# Side-chain edits in a minibinder against a Deinococcus DinB-like protein

The target was a DinB-like domain-containing protein from Deinococcus.

Target sequence: MEASTFLQGYLAVLQETFEGAQQEWSWYLDQDKNAGLLATLSGLSAEQASRPTPLGPSVIAHTEHVRFHLSATTAALRGETMALDWAGSWAVQQLDDRGWRELRGQLHDGYLELHQLAQDRVNWDADEAGGVVAGLTHVAYHLGVIRQLIKFL

Starting binder sequence: SRRLDLSNPDDLQIAIDTLRRLAKVAEAHGNDRAVRILRRAAERFETQGGTEASTNAFKILLRAASNPDASLGRHFTPEERAAIAELLRRVEQ

Modelled complex:
């Protein structure tokens, strides 16, 4: 059985959130391939991403927080229990070039895994469905925040 | 280069072989997460063929493999990433 119509829509919006618009139109972002999270982050040096912002946490801190939440989402889909240290997910404020590149890579891997796990899942309970929806909306929320914070760098 | 159409069995086999080769490189670098993801994608092609969904998943993985910012893309030289990007263009035609 092919993925449900809802799941197909979810996966398309998840892809747009990370990779930008895949067609001449977009679900909700600007019609620019570079409006997605991956391109947005790759446009920043480690130095820029490490700067304190007027609202507090650096872009790196937001990125690590997103990576952590995404990891919790994928662990739950794998049926695994993950320690949820939400306060600790904000602890990384600065990274050098190598660390920043590795953080972006881990975020990218989390996206690849969430996409695959959601695509492969046949039966959903309410908690799993709510979890993957929250996983997507959390990313989109922080993408919006990051895109505004970049204007102050 | 000619289009790669994954509904065609020969082209599908190229995609399966590509995923298995990428998984071997990831394994050599100790990237267990990438190995799981790539092998599962190959298994999906073997069990479900080249559907729209599986073809899109393949394109997502090729973009990651051709991207030096992605963990997977870091395992390749610039020349290898360019070859992967060319394969992606053939699928996107």
């Amino acid at each position: 059985m092919e993925a449900s119509t809802f799941l197909q829509g979810y996966l398309a919006v998840l892809q747009e959130t990370f990779e930008g618009a895949q067609q001449e139109w977009s679900w909700y972002l600007d019609q620019d391939k570079n409006a997605g999270l991956l391109a947005t982050l790759s446009g920043l040096s480690a130095e820029q991403a490490s700067r304190p912002t007027p609202l507090g946490p650096s872009v790196i801190a937001h990125t690590e927080h997103v990576r952590f939440h995404l990891s919790a989402t994928t662990a739950a889909l794998r049926g695994e229990t993950m320690a949820l240290d939400w306060a600790g997910s904000w602890a990384v404020q600065q990274l050098d070039d190598r660390g920043w590149r590795e953080l972006r890579g881990q975020l990218h891997d989390g996206y690849l895994e969430l996409h695959q796990l959601a695509q492969d899942r046949v039966n959903w309970d309410a908690d799993e469905a709510g979890g993957v929806v929250a996983g997507l909306t959390h990313v989109a929320y922080h993408l919006g925040v990051i895109r505004q914070l970049i204007k102050f760098l | 280069s000619r289009r790669l159409d994954l509904s065609n069995p020969d082209d599908l086999q190229i995609a399966i072989d590509t995923l298995r080769r990428l998984a071997k490189v990831a394994e050599a670098h100790g990237n267990d997460r990438a190995v799981r993801i790539l092998r599962r994608a190959a298994e999906r092609f073997e069990t479900q063929g080249g559907t729209e969904a599986s073809t899109n998943a393949f394109k997502i993985l090729l973009r990651a493999a051709s991207n030096p910012d992605a963990s997977l893309g870091r395992h390749f030289t610039p020349e290898e990433r360019a070859a992967i990007a060319e394969l992606l263009r053939r699928v996107e035609q």

Every structure and binding outcome below is a prediction from a modeled interface, not a measurement.

## Helix 2, helix 3 and neighboring positions

With I37L and R74S applied to the starting binder, predicted binding was enhanced, and this mutant became the running best. In helix 2, L37 kept the isoleucine's packing against target L112, E113 and Q116. In helix 4, R74 had lain against the like-charged target R101, whereas serine made no persistent contact, which may have relieved repulsion.

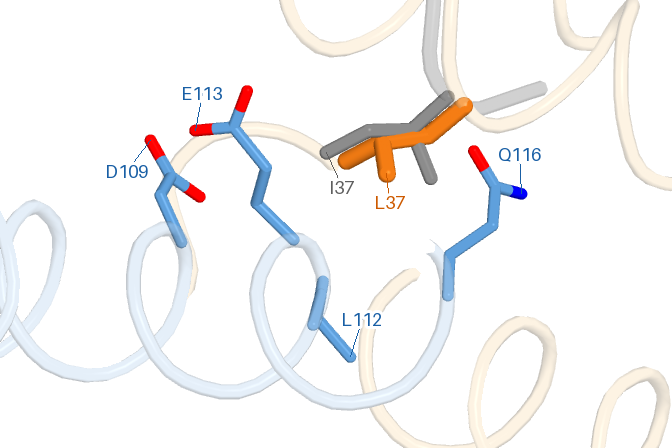
I37L, with the old side chain in gray, the new one in orange, and target D109, L112, E113 and Q116 in blue. Only one of the repeated predictions is pictured each time, with dashes for its possible hydrogen bonds; the description keeps to bonds found in a majority of the models.

Modeling F45L, A57E and I60L suggested better binding, and all three were carried forward. In helix 3, A57 had only grazed target Q119, while the longer, polar glutamate hydrogen-bonded to target Q116. L60 retained target Q15 and H115 but lost target Y111, and position 45 had no lasting contact before or after. The new hydrogen bond was a plausible but unisolated contributor.

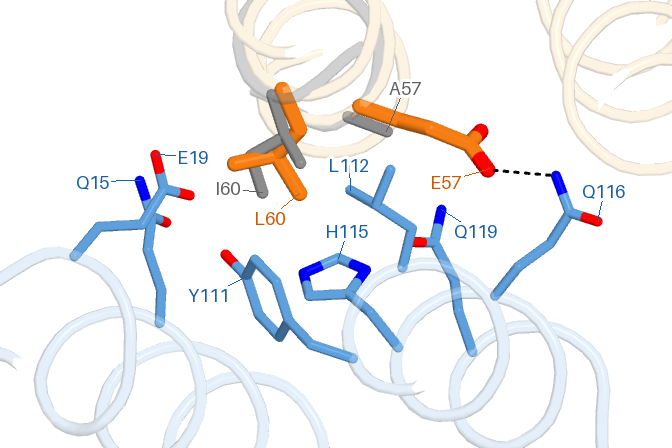
I60L and A57E with target Q15, Y111, H115, Q116 and Q119.

Given N56L and N67L, the mutant was expected to fall far short of the running best. Leucine at 56 could not reproduce asparagine's hydrogen bond to target Q15. Loop position 67 remained marginal to target H108, but binder A70 stopped packing against that histidine. Either loss could have mattered.

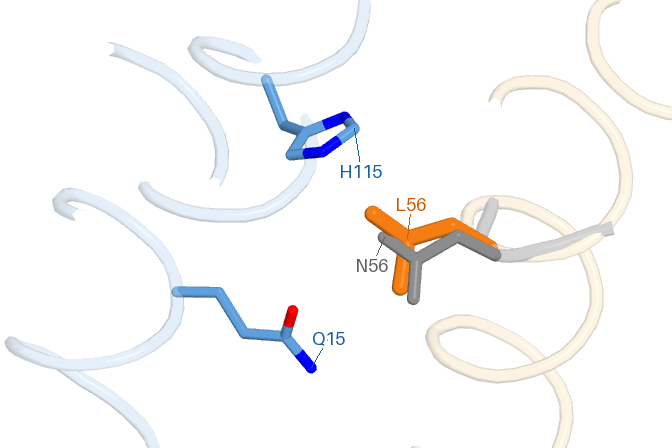
N56L with target Q15 and H115.

For K24R, the predicted effect on binding was neutral, and the edit was not kept. Neither lysine nor arginine at this helix 1 position engaged the target consistently.

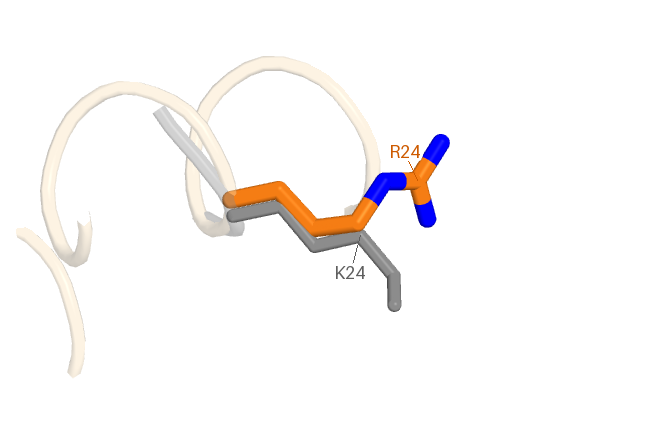
K24R, with no target residue near enough to be drawn.

With A41G applied, computed binding was maintained, and A41 stayed. Both residues only brushed target Q116 from helix 2. Gains elsewhere, including a hydrogen bond from binder E57 to target Q119, may have offset packing lost by binder R33 and L37.

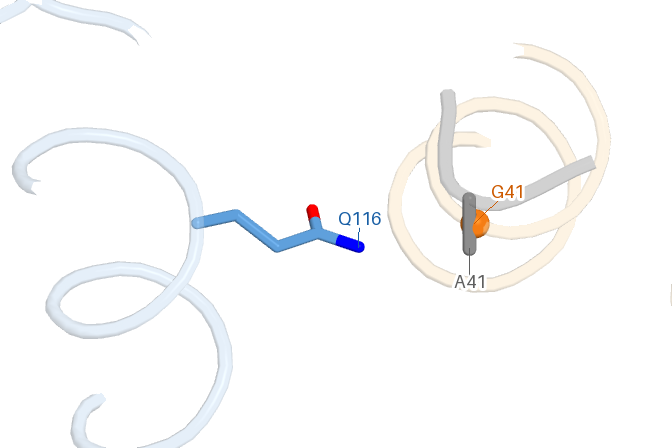
A41G with target Q116.

## The loop and the start of helix 4

Modeling S71Q suggested poorer binding. The serine in helix 4 had lightly touched target G105 and D109, and glutamine packed against target G105. The larger side chain may have been awkward to accommodate, but the contacts gave no clear explanation.

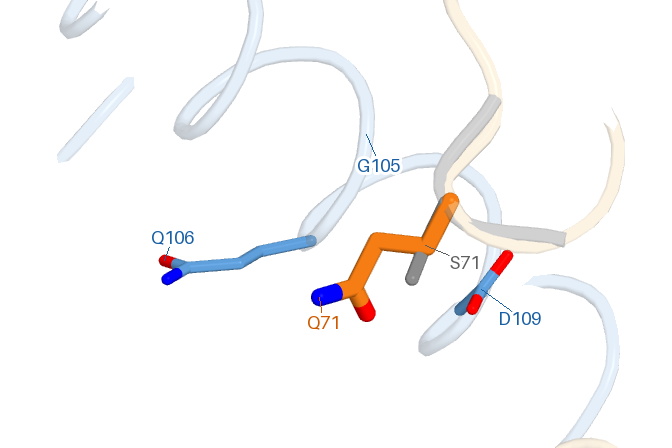
S71Q with target G105, Q106 and D109.

Given D69S, the mutant was expected to bind far more weakly than the running best. The loop aspartate had formed a salt bridge with target R104, and serine offered only a hydrogen bond. This single edit implied that the site needed negative charge as well as polarity.

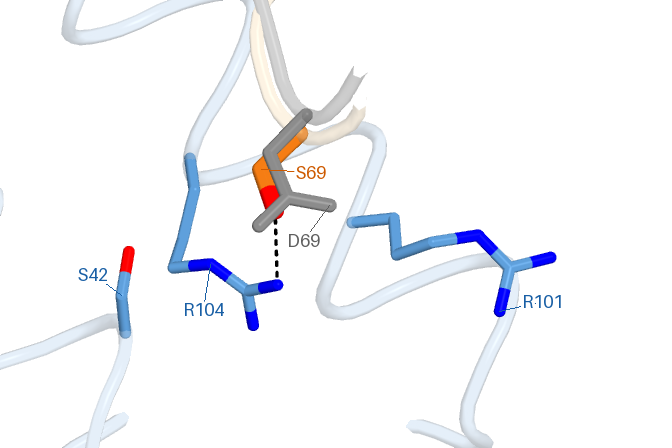
D69S with target S42, R101 and R104.

## The contact face of helix 2 and its surroundings

For R40K, A53S and N67T, the predicted effect was strongly unfavorable. K40 still lay against target Q116 but lost the salt bridge to target D120, perhaps because lysine lacks arginine's reach and broad charged tip. S53 acquired a hydrogen bond to target E2, and T67 lost a faint contact with target H108. The missing salt bridge was a likely cause, although the edits were not separated.

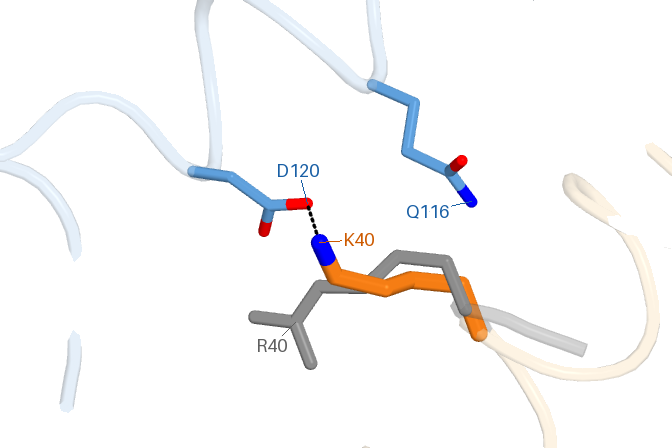
R40K with target Q116 and D120.

With L37S, R44L and E57A applied, predicted binding was greatly reduced. The mutant could not be placed reliably on the target, so its contacts were unknown. The edits removed the side chains that had packed against target L112, paired with target D120 and hydrogen-bonded to target Q116, respectively.

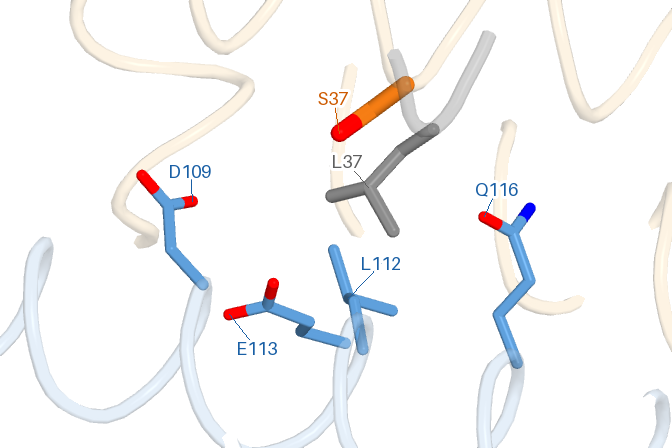
L37S laid onto the earlier design's pose, with target D109, L112, E113 and Q116.

Modeling the reversion L37I suggested essentially unchanged binding, and leucine was retained. Both isomers packed against target L112, E113 and Q116 and made a backbone hydrogen bond to the last. Their equivalence pointed to R74S as the likelier source of the first mutant's gain.

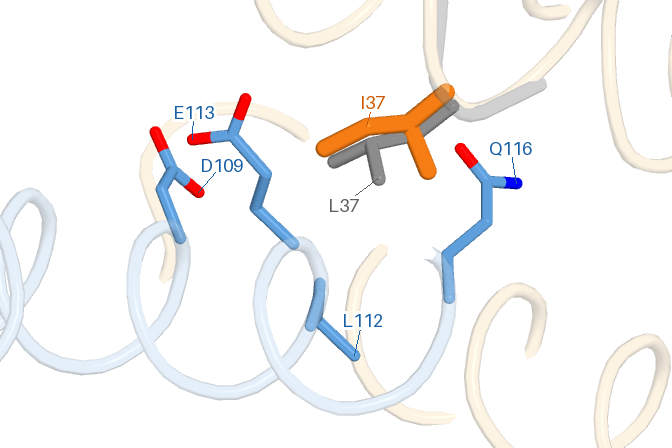
L37I with target D109, L112, E113 and Q116.

Given L37N, the mutant was expected to fall short of the running best. Asparagine kept its packing against target Q116 but lost target L112 and E113, and binder R33 and R40 also lost packing. A polar amide was presumably a poor partner for the nonpolar target L112.

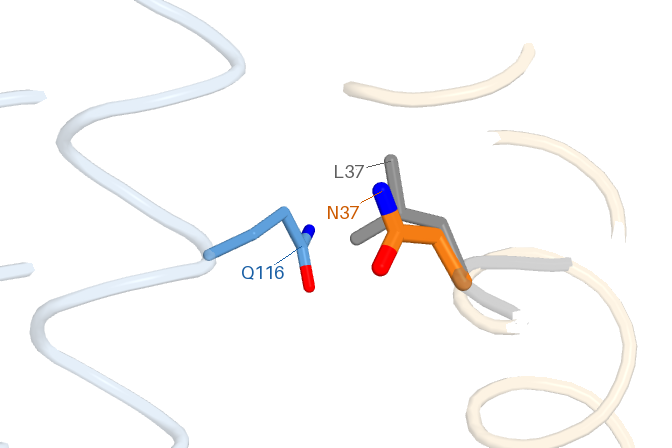
L37N with target Q116, the old binder laid onto the new pose.

For R33N, A53S and D69E, the computed effect was unfavorable. R33 had packed against target D109, formed a salt bridge with target E113 and hydrogen-bonded to the backbone of target Q106. The short, neutral asparagine scarcely reached the two acids. S53 remained peripheral, while E69 preserved the salt bridge to target R104 and added a hydrogen bond to target S42. Losing R33 was therefore the most plausible cause, though it was not tested alone.

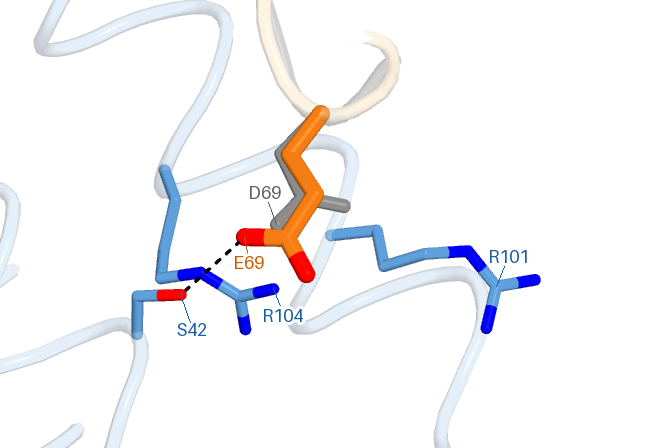
D69E with target S42, R101 and R104.

With A34M applied, predicted binding was enhanced, and the mutant became the running best. Alanine in helix 2 had made no persistent contact, whereas methionine packed against target D109 and L112. Its long, flexible side chain probably extended the nonpolar patch beside binder L37.

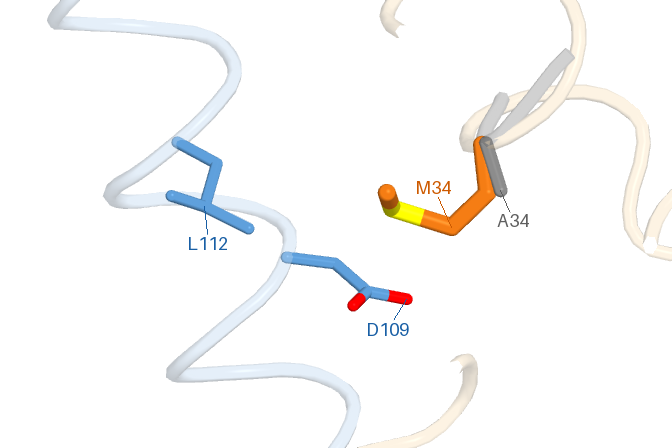
A34M with target D109 and L112.

## Helix 3 alongside helix 2

Modeling R44E and L60Y suggested much poorer binding, and no dependable binding geometry emerged. R44 had packed against target Q119 and paired with target D120, which glutamate might repel. Tyrosine might also have crowded the space that L60 occupied against target Q15 and H115. Neither explanation could be singled out.

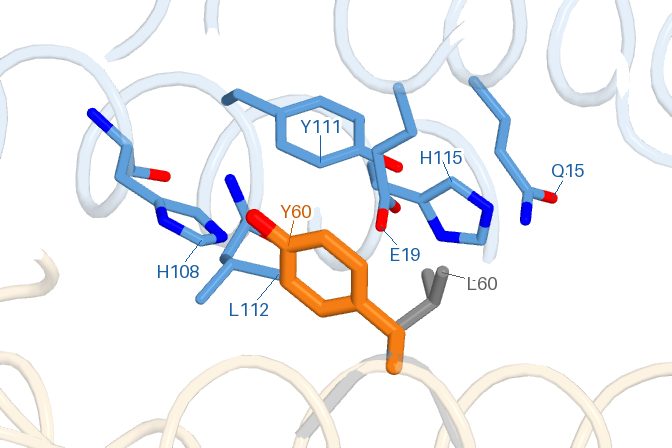
L60Y laid onto the earlier design's pose, with target Q15, E19, H108, Y111, L112 and H115.

Given A53L, the mutant was expected to roughly equal the running best, and it was not adopted. Alanine in helix 3 had skimmed target Q119. Leucine added only glancing contacts with target A3, Q8 and L11, apparently too light to matter.

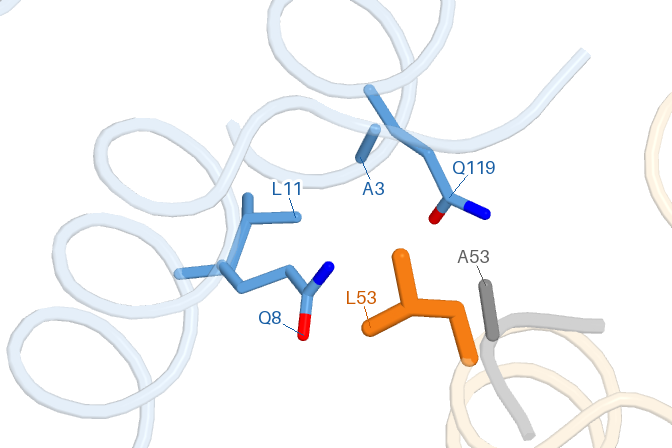
A53L with target A3, Q8, L11 and Q119.

For L37I, now in the presence of binder M34, the predicted effect was neutral, and L37 stayed. Isoleucine kept its packing against target L112 and E113 but retained only the backbone hydrogen bond to target Q116. Binder L61 gained contact with target L112, possibly compensating.

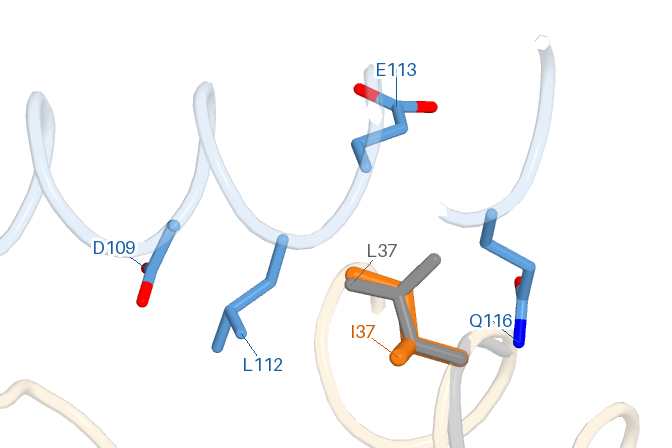
L37I with target D109, L112, E113 and Q116.

With L37I and L60I applied, computed binding was maintained, and the running best was unchanged. Both isoleucines preserved the leucines' contacts, including those from position 60 to target Q15 and H115. This tolerance suggested that the second mutant had owed its gain to A57E or F45L, of which only A57E added a direct contact.

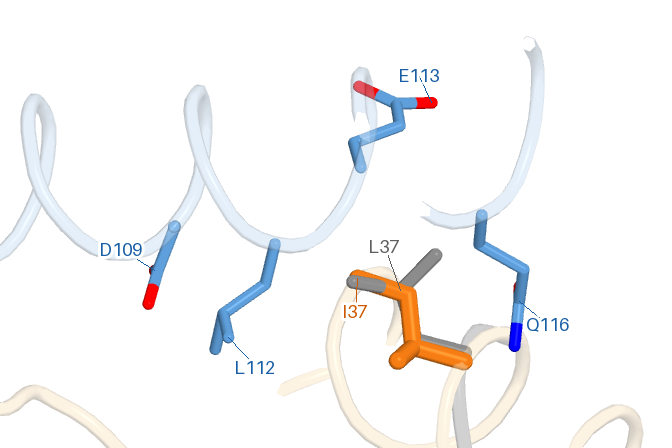
L37I with target D109, L112, E113 and Q116.

## The interface as a whole

The best design overall was the A34M mutant, which also carried I37L, F45L, A57E, I60L and R74S. It was predicted to bind far better than the starting design, and its interface was modeled with confidence.

Final binder sequence: SRRLDLSNPDDLQIAIDTLRRLAKVAEAHGNDRMVRLLRRAAERLETQGGTEASTNEFKLLLRAASNPDASLGSHFTPEERAAIAELLRRVEQ

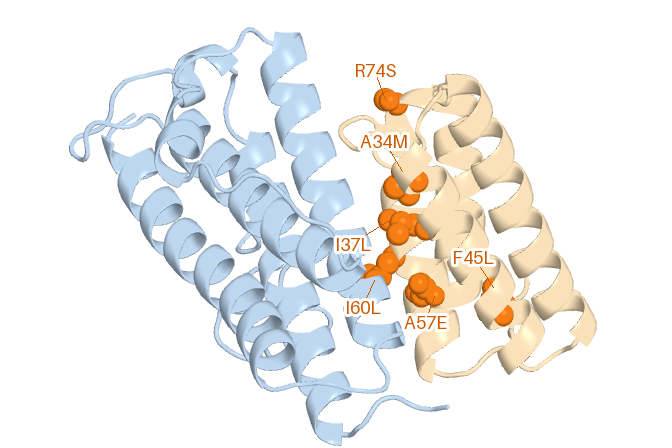
The final complex, with the target in pale blue, the binder in pale orange and side chains differing from the start as orange spheres.

The predictions favored a nonpolar center bordered by complementary charges. At the center, they favored methionine at binder position 34 and leucine or isoleucine at 37 against target L112, with either isomer at 60 against target Q15 and H115. Around these, the favored designs paired binder R33 with target E113, binder R40 and R44 with target D120, and an acidic residue at 69 with target R104. Binder N56 and E57 supplied hydrogen bonds to target Q15 and Q116. Binder R36 and R63 also formed salt bridges but were never edited.

Single edits argued against a polar residue at binder position 37, loss of charge at 69 and glutamine at 71. Combined edits argued, less directly, against replacing binder R33, R40, R44 or N56, placing tyrosine at 60, or leaving a positive charge at 74 beside target R101. The edits tested alone at peripheral binder positions 24, 41 and 53 brought no predicted benefit.